User: The target is a DUF6968 domain-containing protein from Oxalobacteraceae.

Target sequence: MKIENPTIIATEEIIWLREDGDEILIQANVGKPYEQVGAWACPAALIGVDGRYPDIVGGSSMQALHLAIRLIRQRLEHLIDAGEVLLYRNDRNCRWDLDSLNTSFGLG

Starting nanobody, numbered sequentially: EVQLVESGGGLVQPGGSLRLSCTTSTSLSNVIIIGWYRQAPGKQRELVASIYYGGRKYYADSMKGRFTISRDNARNTVFLEMNNLTTEDTAVYYCNADVLEAFRGPIDYWGQGTQVTVSS

A model of the two together, with the target as the first chain:
């Protein structure tokens, strides 16, 4: 399920430098968790890579949020492990690595 | 709970082709990333190709141009077309997927593997 017009509560912007020299702006977005019958769901997206995911279902708003952030972190880690170059938007001389992922998104 | 079933392996001569299939027990709309790894005797398991949730594809450098990954969402199946095979492609090929599950997030699953043997 994907709630229409989610309220985005957090965003990380990342520059994906492609092998051909093109730059893709990645937007890692987390939306406000919302209640479903017997559950909570959290919008999540990795725009520029996977797009918008199905809303992430958890047993509480806290769990749904945590699982959404964990999914985003995992996908960014997959890119880094595959050798992709991810740069800070504010400093193109700085690369994202596993340490910066842990700092910004938590341990995987 | 999620099952990945590979098929299509077998014996083929050098220069030949095979198509592997991986059928999932869940909708591919729940699959965050799915692809193929292989492991030759005495070697580490290595990524061959994968498809991301949004449809982007990845190929390891050594498979570039010879292998094609594709998916059929209606049949919950991912394919690996392998062309111009050499003896170095002899390995067990495994399907691997990260599946989004309610209350758990992404969970990693592996198939049992299918043998590909390239021999004259």
């Amino acid at each position: 399920m994907k709630i229409e017009n989610p309220t985005i509560i957090a965003t990380e912007e990342i520059i994906w430098l492609r092998e051909d020299g093109d730059e893709i702006l990645i937007q890692a977005n987390v939306g406000k968790p919302y209640e479903q019958v017997g559950a909570w769901a959290c919008p999540a997206a990795l725009i520029g890579v996977d797009g918008r995911y199905p809303d992430i279902v958890g047993g509480s708003s806290m769990q749904a949020l945590h699982l959404a952030i964990r999914l985003i972190r995992q996908r960014l880690e997959h890119l880094i492990d595959a050798g992709e170059v991810l740069l800070y938007r504010n400093d193109r001389n700085c690369r994202w690595d596993l340490d910066s992922l842990n700092t910004s998104f938590g341990l995987g | 709970e999620v099952q990945l079933v590979e098929s299509g392996g077998g014996l083929v001569q050098p220069g030949g082709s095979l198509r592997l299939s991986c059928t999932t027990s869940t909708s591919l709309s729940n699959v965050i990333i799915i692809g193929w790894y292989r492991q030759a005797p005495g070697k580490q398991r290595e990524l061959v190709a994968s498809i991301y949730y949004g449809g982007r594809k990845y190929y390891a450098d050594s498979m570039k141009g010879r292998f094609t990954i594709s998916r059929d969402n209606a049949r919950n199946t991912v394919f690996l077309e392998m062309n111009n095979l050499t003896t170095e492609d002899t390995a067990v090929y495994y399907c691997n997927a990260d599946v989004l599950e309610a209350f758990r997030g992404p969970i990693d699953y592996w198939g049992q593997g299918t043998q590909v043997t390239v021999s004259s």

Advisor: All structures and binding effects here are computed predictions that still need experimental confirmation.

User: The first step is L100E in the nanobody's CDR3, where leucine rests against target P54 and I56. Is it a predicted improvement?

Advisor: No, it is a large step backward, so the starting design remains the incumbent. Glutamate keeps I56 but loses P54, and its charge probably suits this nonpolar patch poorly.

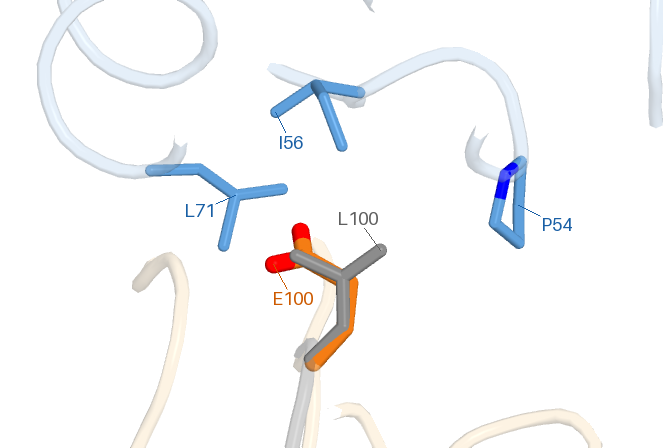
L100E beside target P54, I56 and L71, with the old side chain gray, the new one orange and target residues blue. Here and below, any dashes link polar atoms that lie close in one sampled model; the description keeps to bonds found in a majority of the models.

User: Next come G54V and Y58F in CDR2, with D98S and R104G in CDR3. G54 grazes target D50, Y58 grazes A82, and D98 grazes Q74 and H78, while R104's backbone hydrogen-bonds to target R70. Summarise the predicted effect.

Advisor: Greatly reduced binding, so the incumbent stays. No reliable pose emerges, and no single substitution can be blamed.

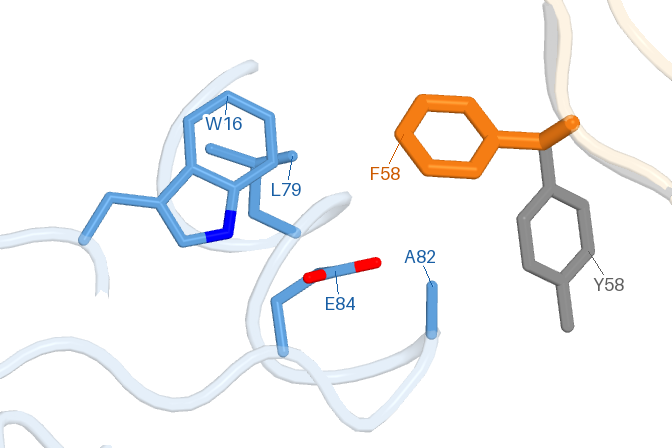
Y58F overlaid on the incumbent's pose, near target W16, L79, A82 and E84.

User: Gain, loss or no change from D98I, R104Y, G105A and P106F, all in CDR3? Besides those contacts of D98 and R104, G105 brushes target L67 and R70, and P106 sits against L71 and Q74.

Advisor: A large predicted loss, and none is kept. The binding geometry is uncertain, though so much added bulk may crowd the loop against the target's helix.

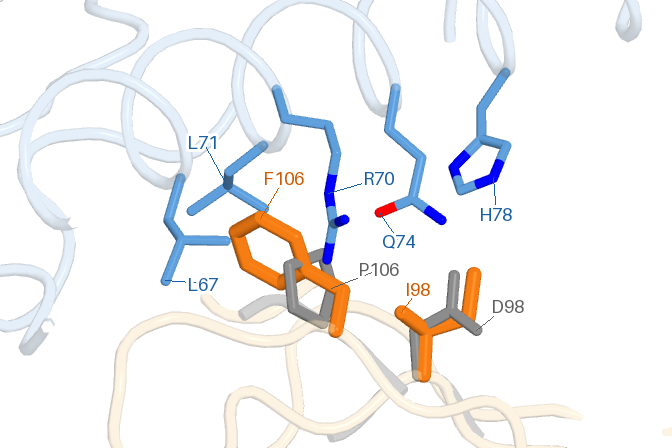
P106F and D98I overlaid on the incumbent's pose, near target L67, R70, L71, Q74 and H78.

User: Y58I replaces the tyrosine that only skims target A82. Does it improve on the incumbent?

Advisor: Yes, it is a predicted improvement and becomes the incumbent. Isoleucine reaches target W16, and its compact, branched shape probably fits that indole ring better.

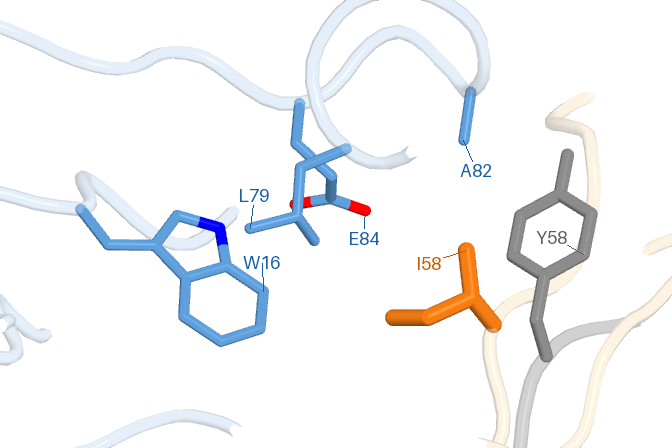
Y58I with target W16, L79, A82 and E84.

User: Now I58T, D98S and L100I. I58 leans on target W16, D98 grazes Q74, and L100 covers P54 and I56. What is the expected consequence?

Advisor: Reduced binding, so the incumbent holds. S98 hydrogen-bonds to target Q74 and I100 adds L71, but T58 has no lasting contact. Losing the W16 packing may outweigh those additions.

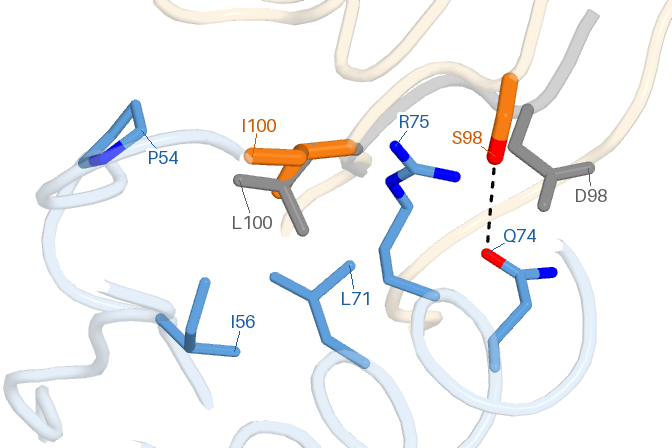
L100I and D98S with target P54, I56, L71, Q74 and R75.

User: I33V shortens a CDR1 residue lying against target R75 and H78. Gain, loss or no change?

Advisor: A predicted loss, so I33 stays. Valine keeps R75 but misses H78, a likely cost in this setting.

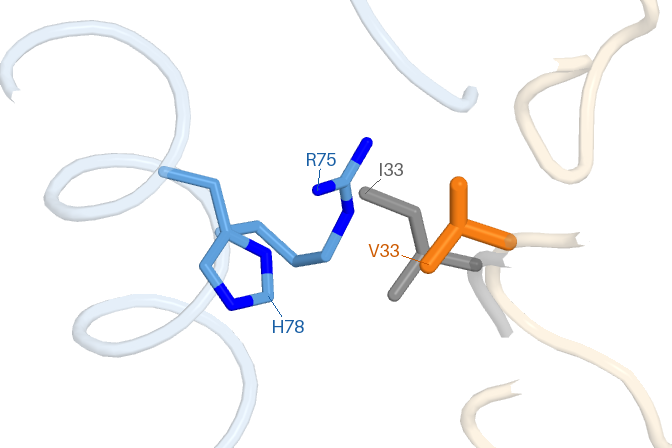
I33V with target R75 and H78.

User: Consider Y53F, R56W, I58Q and F103Q. Nanobody Y53 contacts target D50, Y53 and P54, and I58 contacts W16. R56 touches target W16, hydrogen-bonds to G48's backbone and lies near the like-charged R18. F103 covers target A39 and V57 to G59, pairing backbones with V57. Is this an improvement?

Advisor: No, it is predicted to be far worse and is dropped. No pose is dependable, but polar glutamines at two packing positions are plausible liabilities.

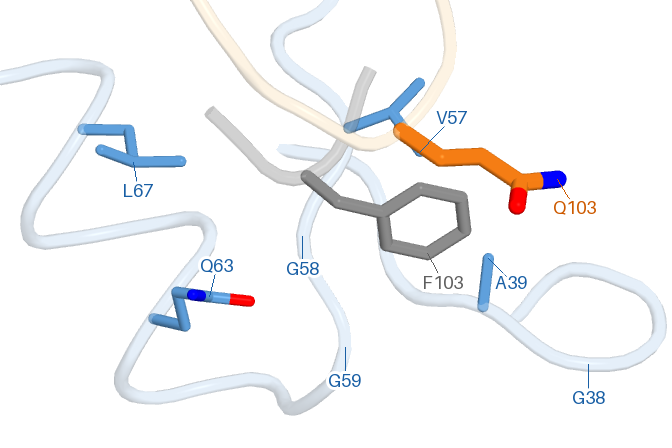
F103Q overlaid on the incumbent's pose, near target G38, A39, V57 to G59, Q63 and L67.

User: Y53F returns with D98T and F103D, changing the rings at target P54 and V57 and the light touch on Q74. Summarise the prediction.

Advisor: Sharply reduced binding, with no trustworthy pose, so the incumbent remains. A small, charged aspartate probably replaces the ring at 103 poorly, though that substitution is not isolated.

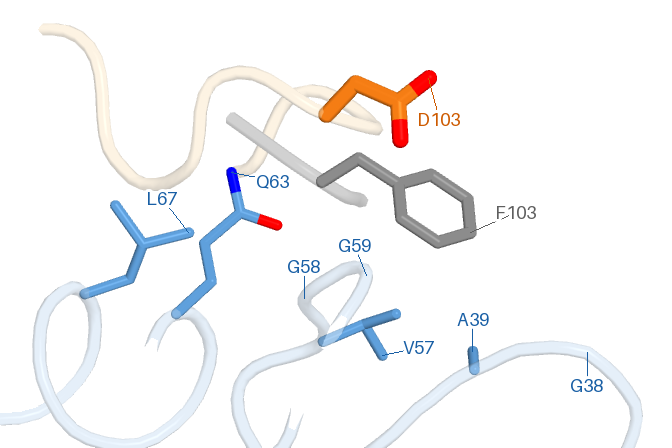
F103D with target G38, A39, V57 to G59, Q63 and L67.

User: Next are L28F, Y52L, R56F and F103Y. L28 in CDR1 has no lasting contact, while Y52 in CDR2 meets target V49, H78 and L79 and hydrogen-bonds to H78. R56 sits by target W16, R18 and G48, and F103 lies along V57. Gain, loss or no change?

Advisor: A predicted gain, and all four enter the incumbent. F56 nestles against target W16, R18, I24 and V49. Y103 keeps the old contacts and adds a backbone hydrogen bond to target Q63, and I58 now reaches E84. L52 makes only light contacts, and F28 none that last. Replacing a repelled positive charge with a ring on a largely hydrophobic patch may explain the gain, but the credit cannot be divided.

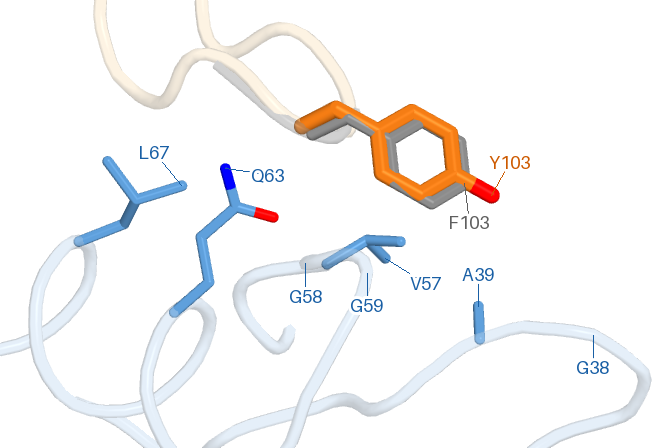
F103Y with target G38, A39, V57 to G59, Q63 and L67.

User: What about Y53F alone? This tyrosine contacts target D50, Y53 and P54, and its backbone hydrogen-bonds to D50. Is that an improvement?

Advisor: No, it is predicted to be on par, and tyrosine stays. All those contacts survive, suggesting that the hydroxyl contributes little.

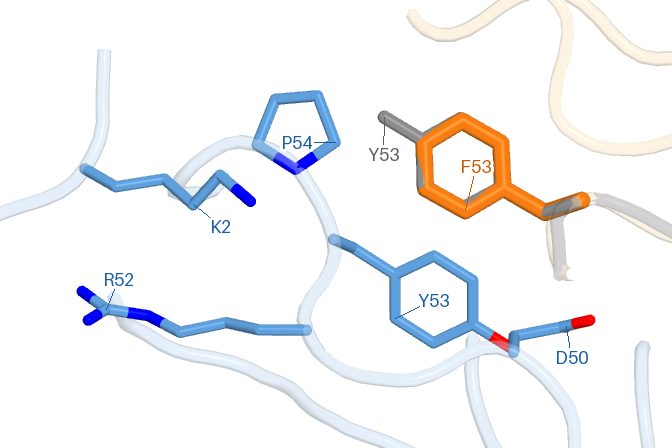
Y53F with target K2, D50, R52, Y53 and P54.

User: R104N changes the residue whose backbone bonds to target R70. What is the expected effect?

Advisor: Essentially unaltered binding, so R104 stays. The bond persists, probably because it needs no particular side chain. Elsewhere, nanobody K64 comes against target E19.

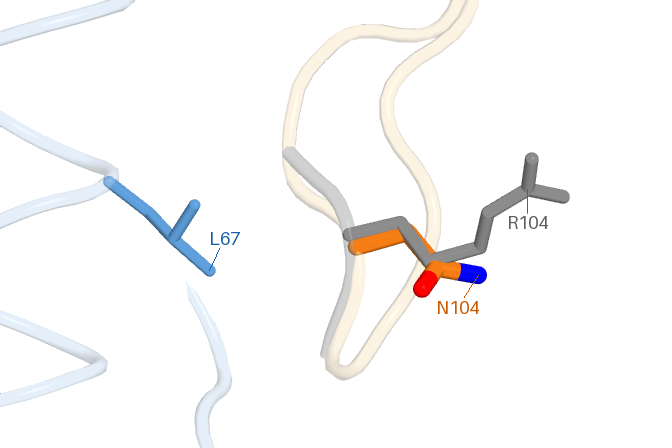
R104N beside target L67.

User: Now L52T, F56L, L100F and Y103M. L52 skims target W16, V49, D50, H78 and L79, and F56 covers the W16 patch. L100 meets target P54 and I56, and Y103 lies along V57 to G59. Gain, loss or no change?

Advisor: A large predicted loss, leaving the incumbent in place. The pose is unresolved, although giving up the rings at both 56 and 103 could matter.

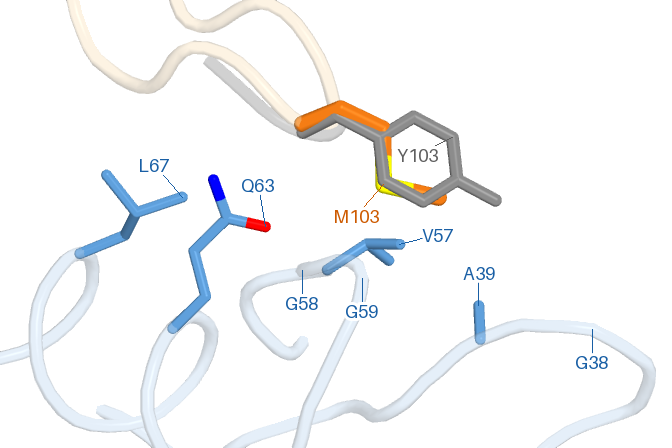
Y103M with target G38, A39, V57 to G59, Q63 and L67.

User: L52I swaps that lightly touching leucine for its isomer. Is it an improvement?

Advisor: No, it is a large predicted setback, so leucine stays. I52 presses on target V49 and R75, nanobody G54 pairs backbones with D50, and P106 reaches Q74. However, nanobody I33 and S50 lose target H78, and nanobody Y53 loses its bond to D50. Branching next to the backbone may displace these neighbours.

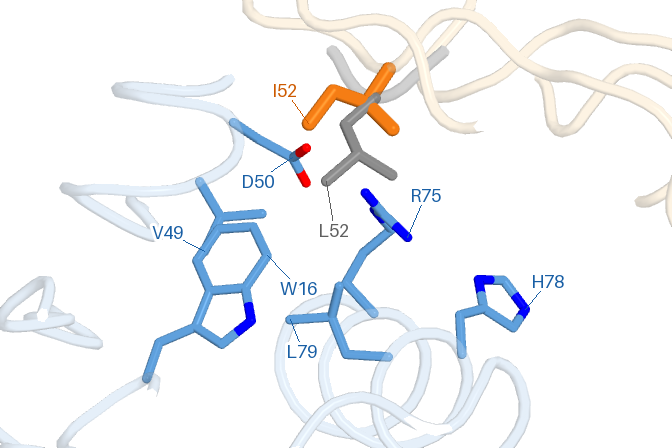
L52I with target W16, V49, D50, R75, H78 and L79.

User: Take I33V, Y53F, D98N and Y103F. I33 touches target R75 and H78, and D98 now forms a salt bridge with R75. Nanobody Y53 and Y103 make backbone hydrogen bonds to target D50 and Q63, respectively. Summarise the predicted consequence.

Advisor: Much weaker binding, so none is adopted. Both rings still pack, but those two hydrogen bonds go. N98 trades the salt bridge for target Q74 and H78, while V33 and S50 lose H78. Nanobody G54 also loses target D50, and F56 loses V49. Removing the charge pair may contribute to this wider loosening.

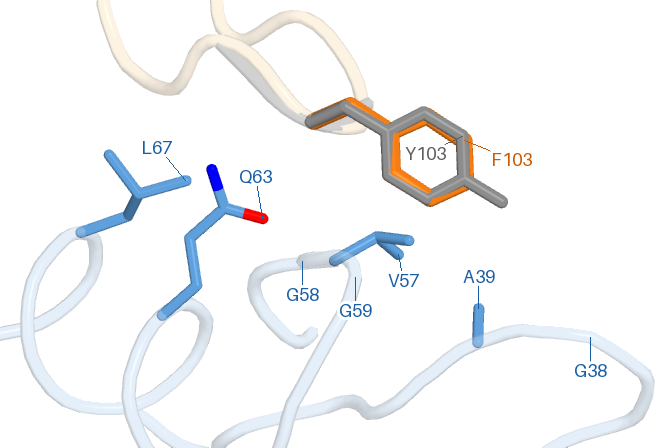
Y103F with target G38, A39, V57 to G59, Q63 and L67.

User: Gain, loss or no change from Y53L, F56Y and A102I? The two rings lie by target P54 and W16, and A102 in CDR3 touches target V57.

Advisor: A large predicted loss, and the incumbent stands. With no credible pose, the contacts cannot explain it.

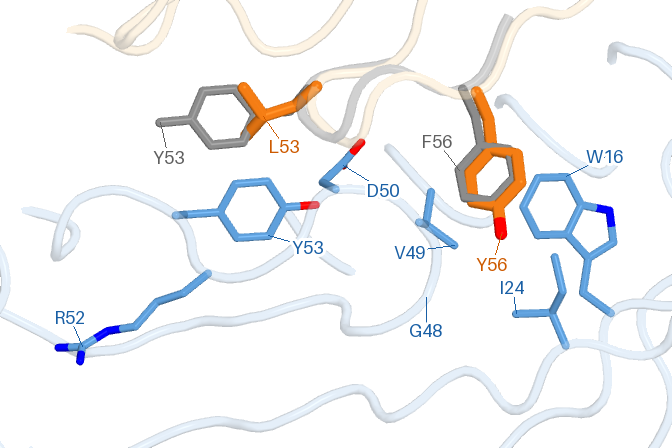
F56Y and Y53L with target W16, I24, G48, V49, D50, R52 and Y53.

User: Next are I33L, F56Y, I58F and L100M. I33 contacts target R75 and H78, and F56 contacts W16, R18, I24 and V49. I58 meets target W16, L79 and E84, and L100 meets P54 and I56. Is this an improvement?

Advisor: No, it is a predicted step backward and is not kept. On the target, L33 loses R75, Y56 loses R18 and I24, F58 trades W16 for A82, and M100 trades P54 for L71. The chemistry changes little, so shape is a likely cause.

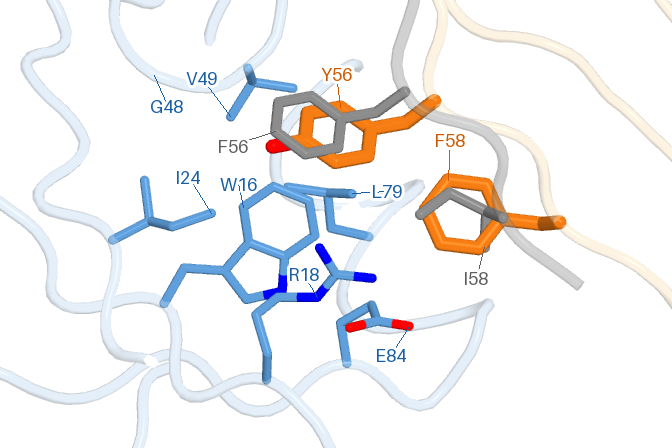
F56Y and I58F with target W16, R18, I24, G48, V49, L79 and E84.

User: I32V, I33V and P106A shrink side chains facing the target's helix. I32 in CDR1 touches target Y53, L71 and R75, I33 touches R75 and H78, and P106 touches L71. What is the expected consequence?

Advisor: Enhanced binding, making this the incumbent. Both valines keep their predecessors' contacts, and A106 just brushes target R70, L71 and Q74. Nanobody D98 now packs against target R75, and L100 against L71. Trimming these residues together may let the loops settle closer. I33V alone fared worse, so its effect appears to depend on its surroundings.

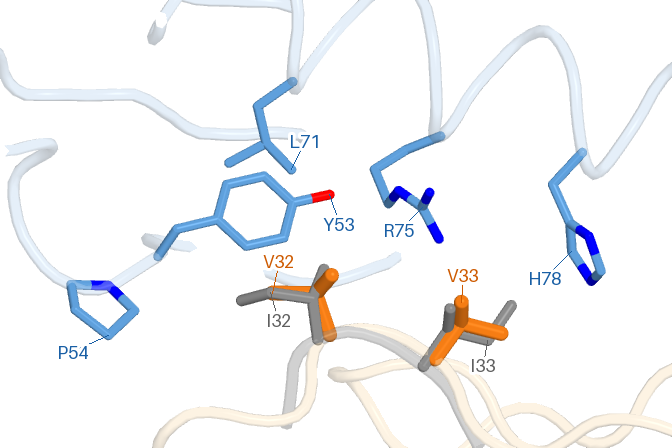
I32V and I33V with target Y53, P54, L71, R75 and H78.

User: Now I58Y, D98S and R104K. I58 sits against target W16, L79 and E84, D98 is salt-bridged to R75, and R104's backbone bonds to R70. Gain, loss or no change?

Advisor: A large predicted loss, so the incumbent stays. Y58 touches target A82 and hydrogen-bonds to E84, but leaves W16 and L79. S98 gives up the salt bridge, while K104 keeps the backbone bond. Nanobody V33 and L47 also lose target H78. The lost W16 packing and charge pair are likely contributors.

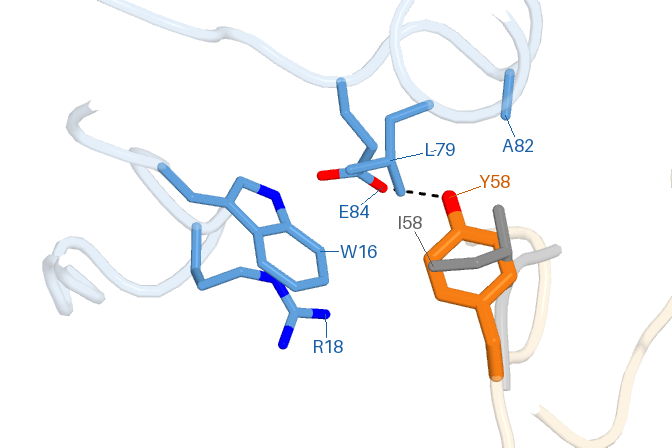
I58Y with target W16, R18, L79, A82 and E84.

User: Which design is best overall, and what does this target want from a binder?

Advisor: The best carries L28F, I32V, I33V, Y52L, R56F, Y58I, F103Y and P106A. It is predicted to bind far better than the start, with a confidently modelled interface.

Final sequence: EVQLVESGGGLVQPGGSLRLSCTTSTSFSNVVVIGWYRQAPGKQRELVASILYGGFKIYADSMKGRFTISRDNARNTVFLEMNNLTTEDTAVYYCNADVLEAYRGAIDYWGQGTQVTVSS

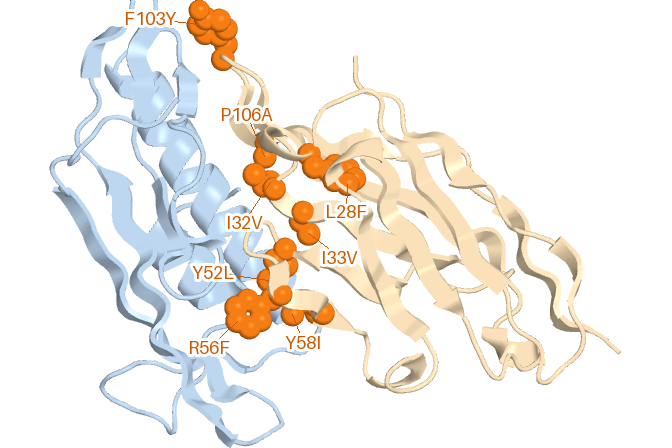
The final complex, with the target pale blue, the nanobody pale orange and side chains that differ from the start as orange spheres.

The predictions favor hydrophobic side chains of the right shape. Around target W16, that means phenylalanine at nanobody position 56 and isoleucine at 58. They favor tyrosine or phenylalanine at 53 against target P54, leucine at 100 against P54 and I56, and an aromatic ring at 103, whose backbone pairs with target V57.

Along the target's helix, they favor valines at 32 and 33 together with alanine at 106, aspartate at 98 paired with target R75, and contact with target H78 from nanobody V33, L47 and S50. Position 104 bonds through its backbone and tolerates asparagine.

The clearest things to avoid are glutamate at 100 and isoleucine at 52. Polar or aromatic replacements for I58, removal of the ring at 103 and loss of the charge at 98 also look unfavorable, though that evidence comes mostly from combined substitutions.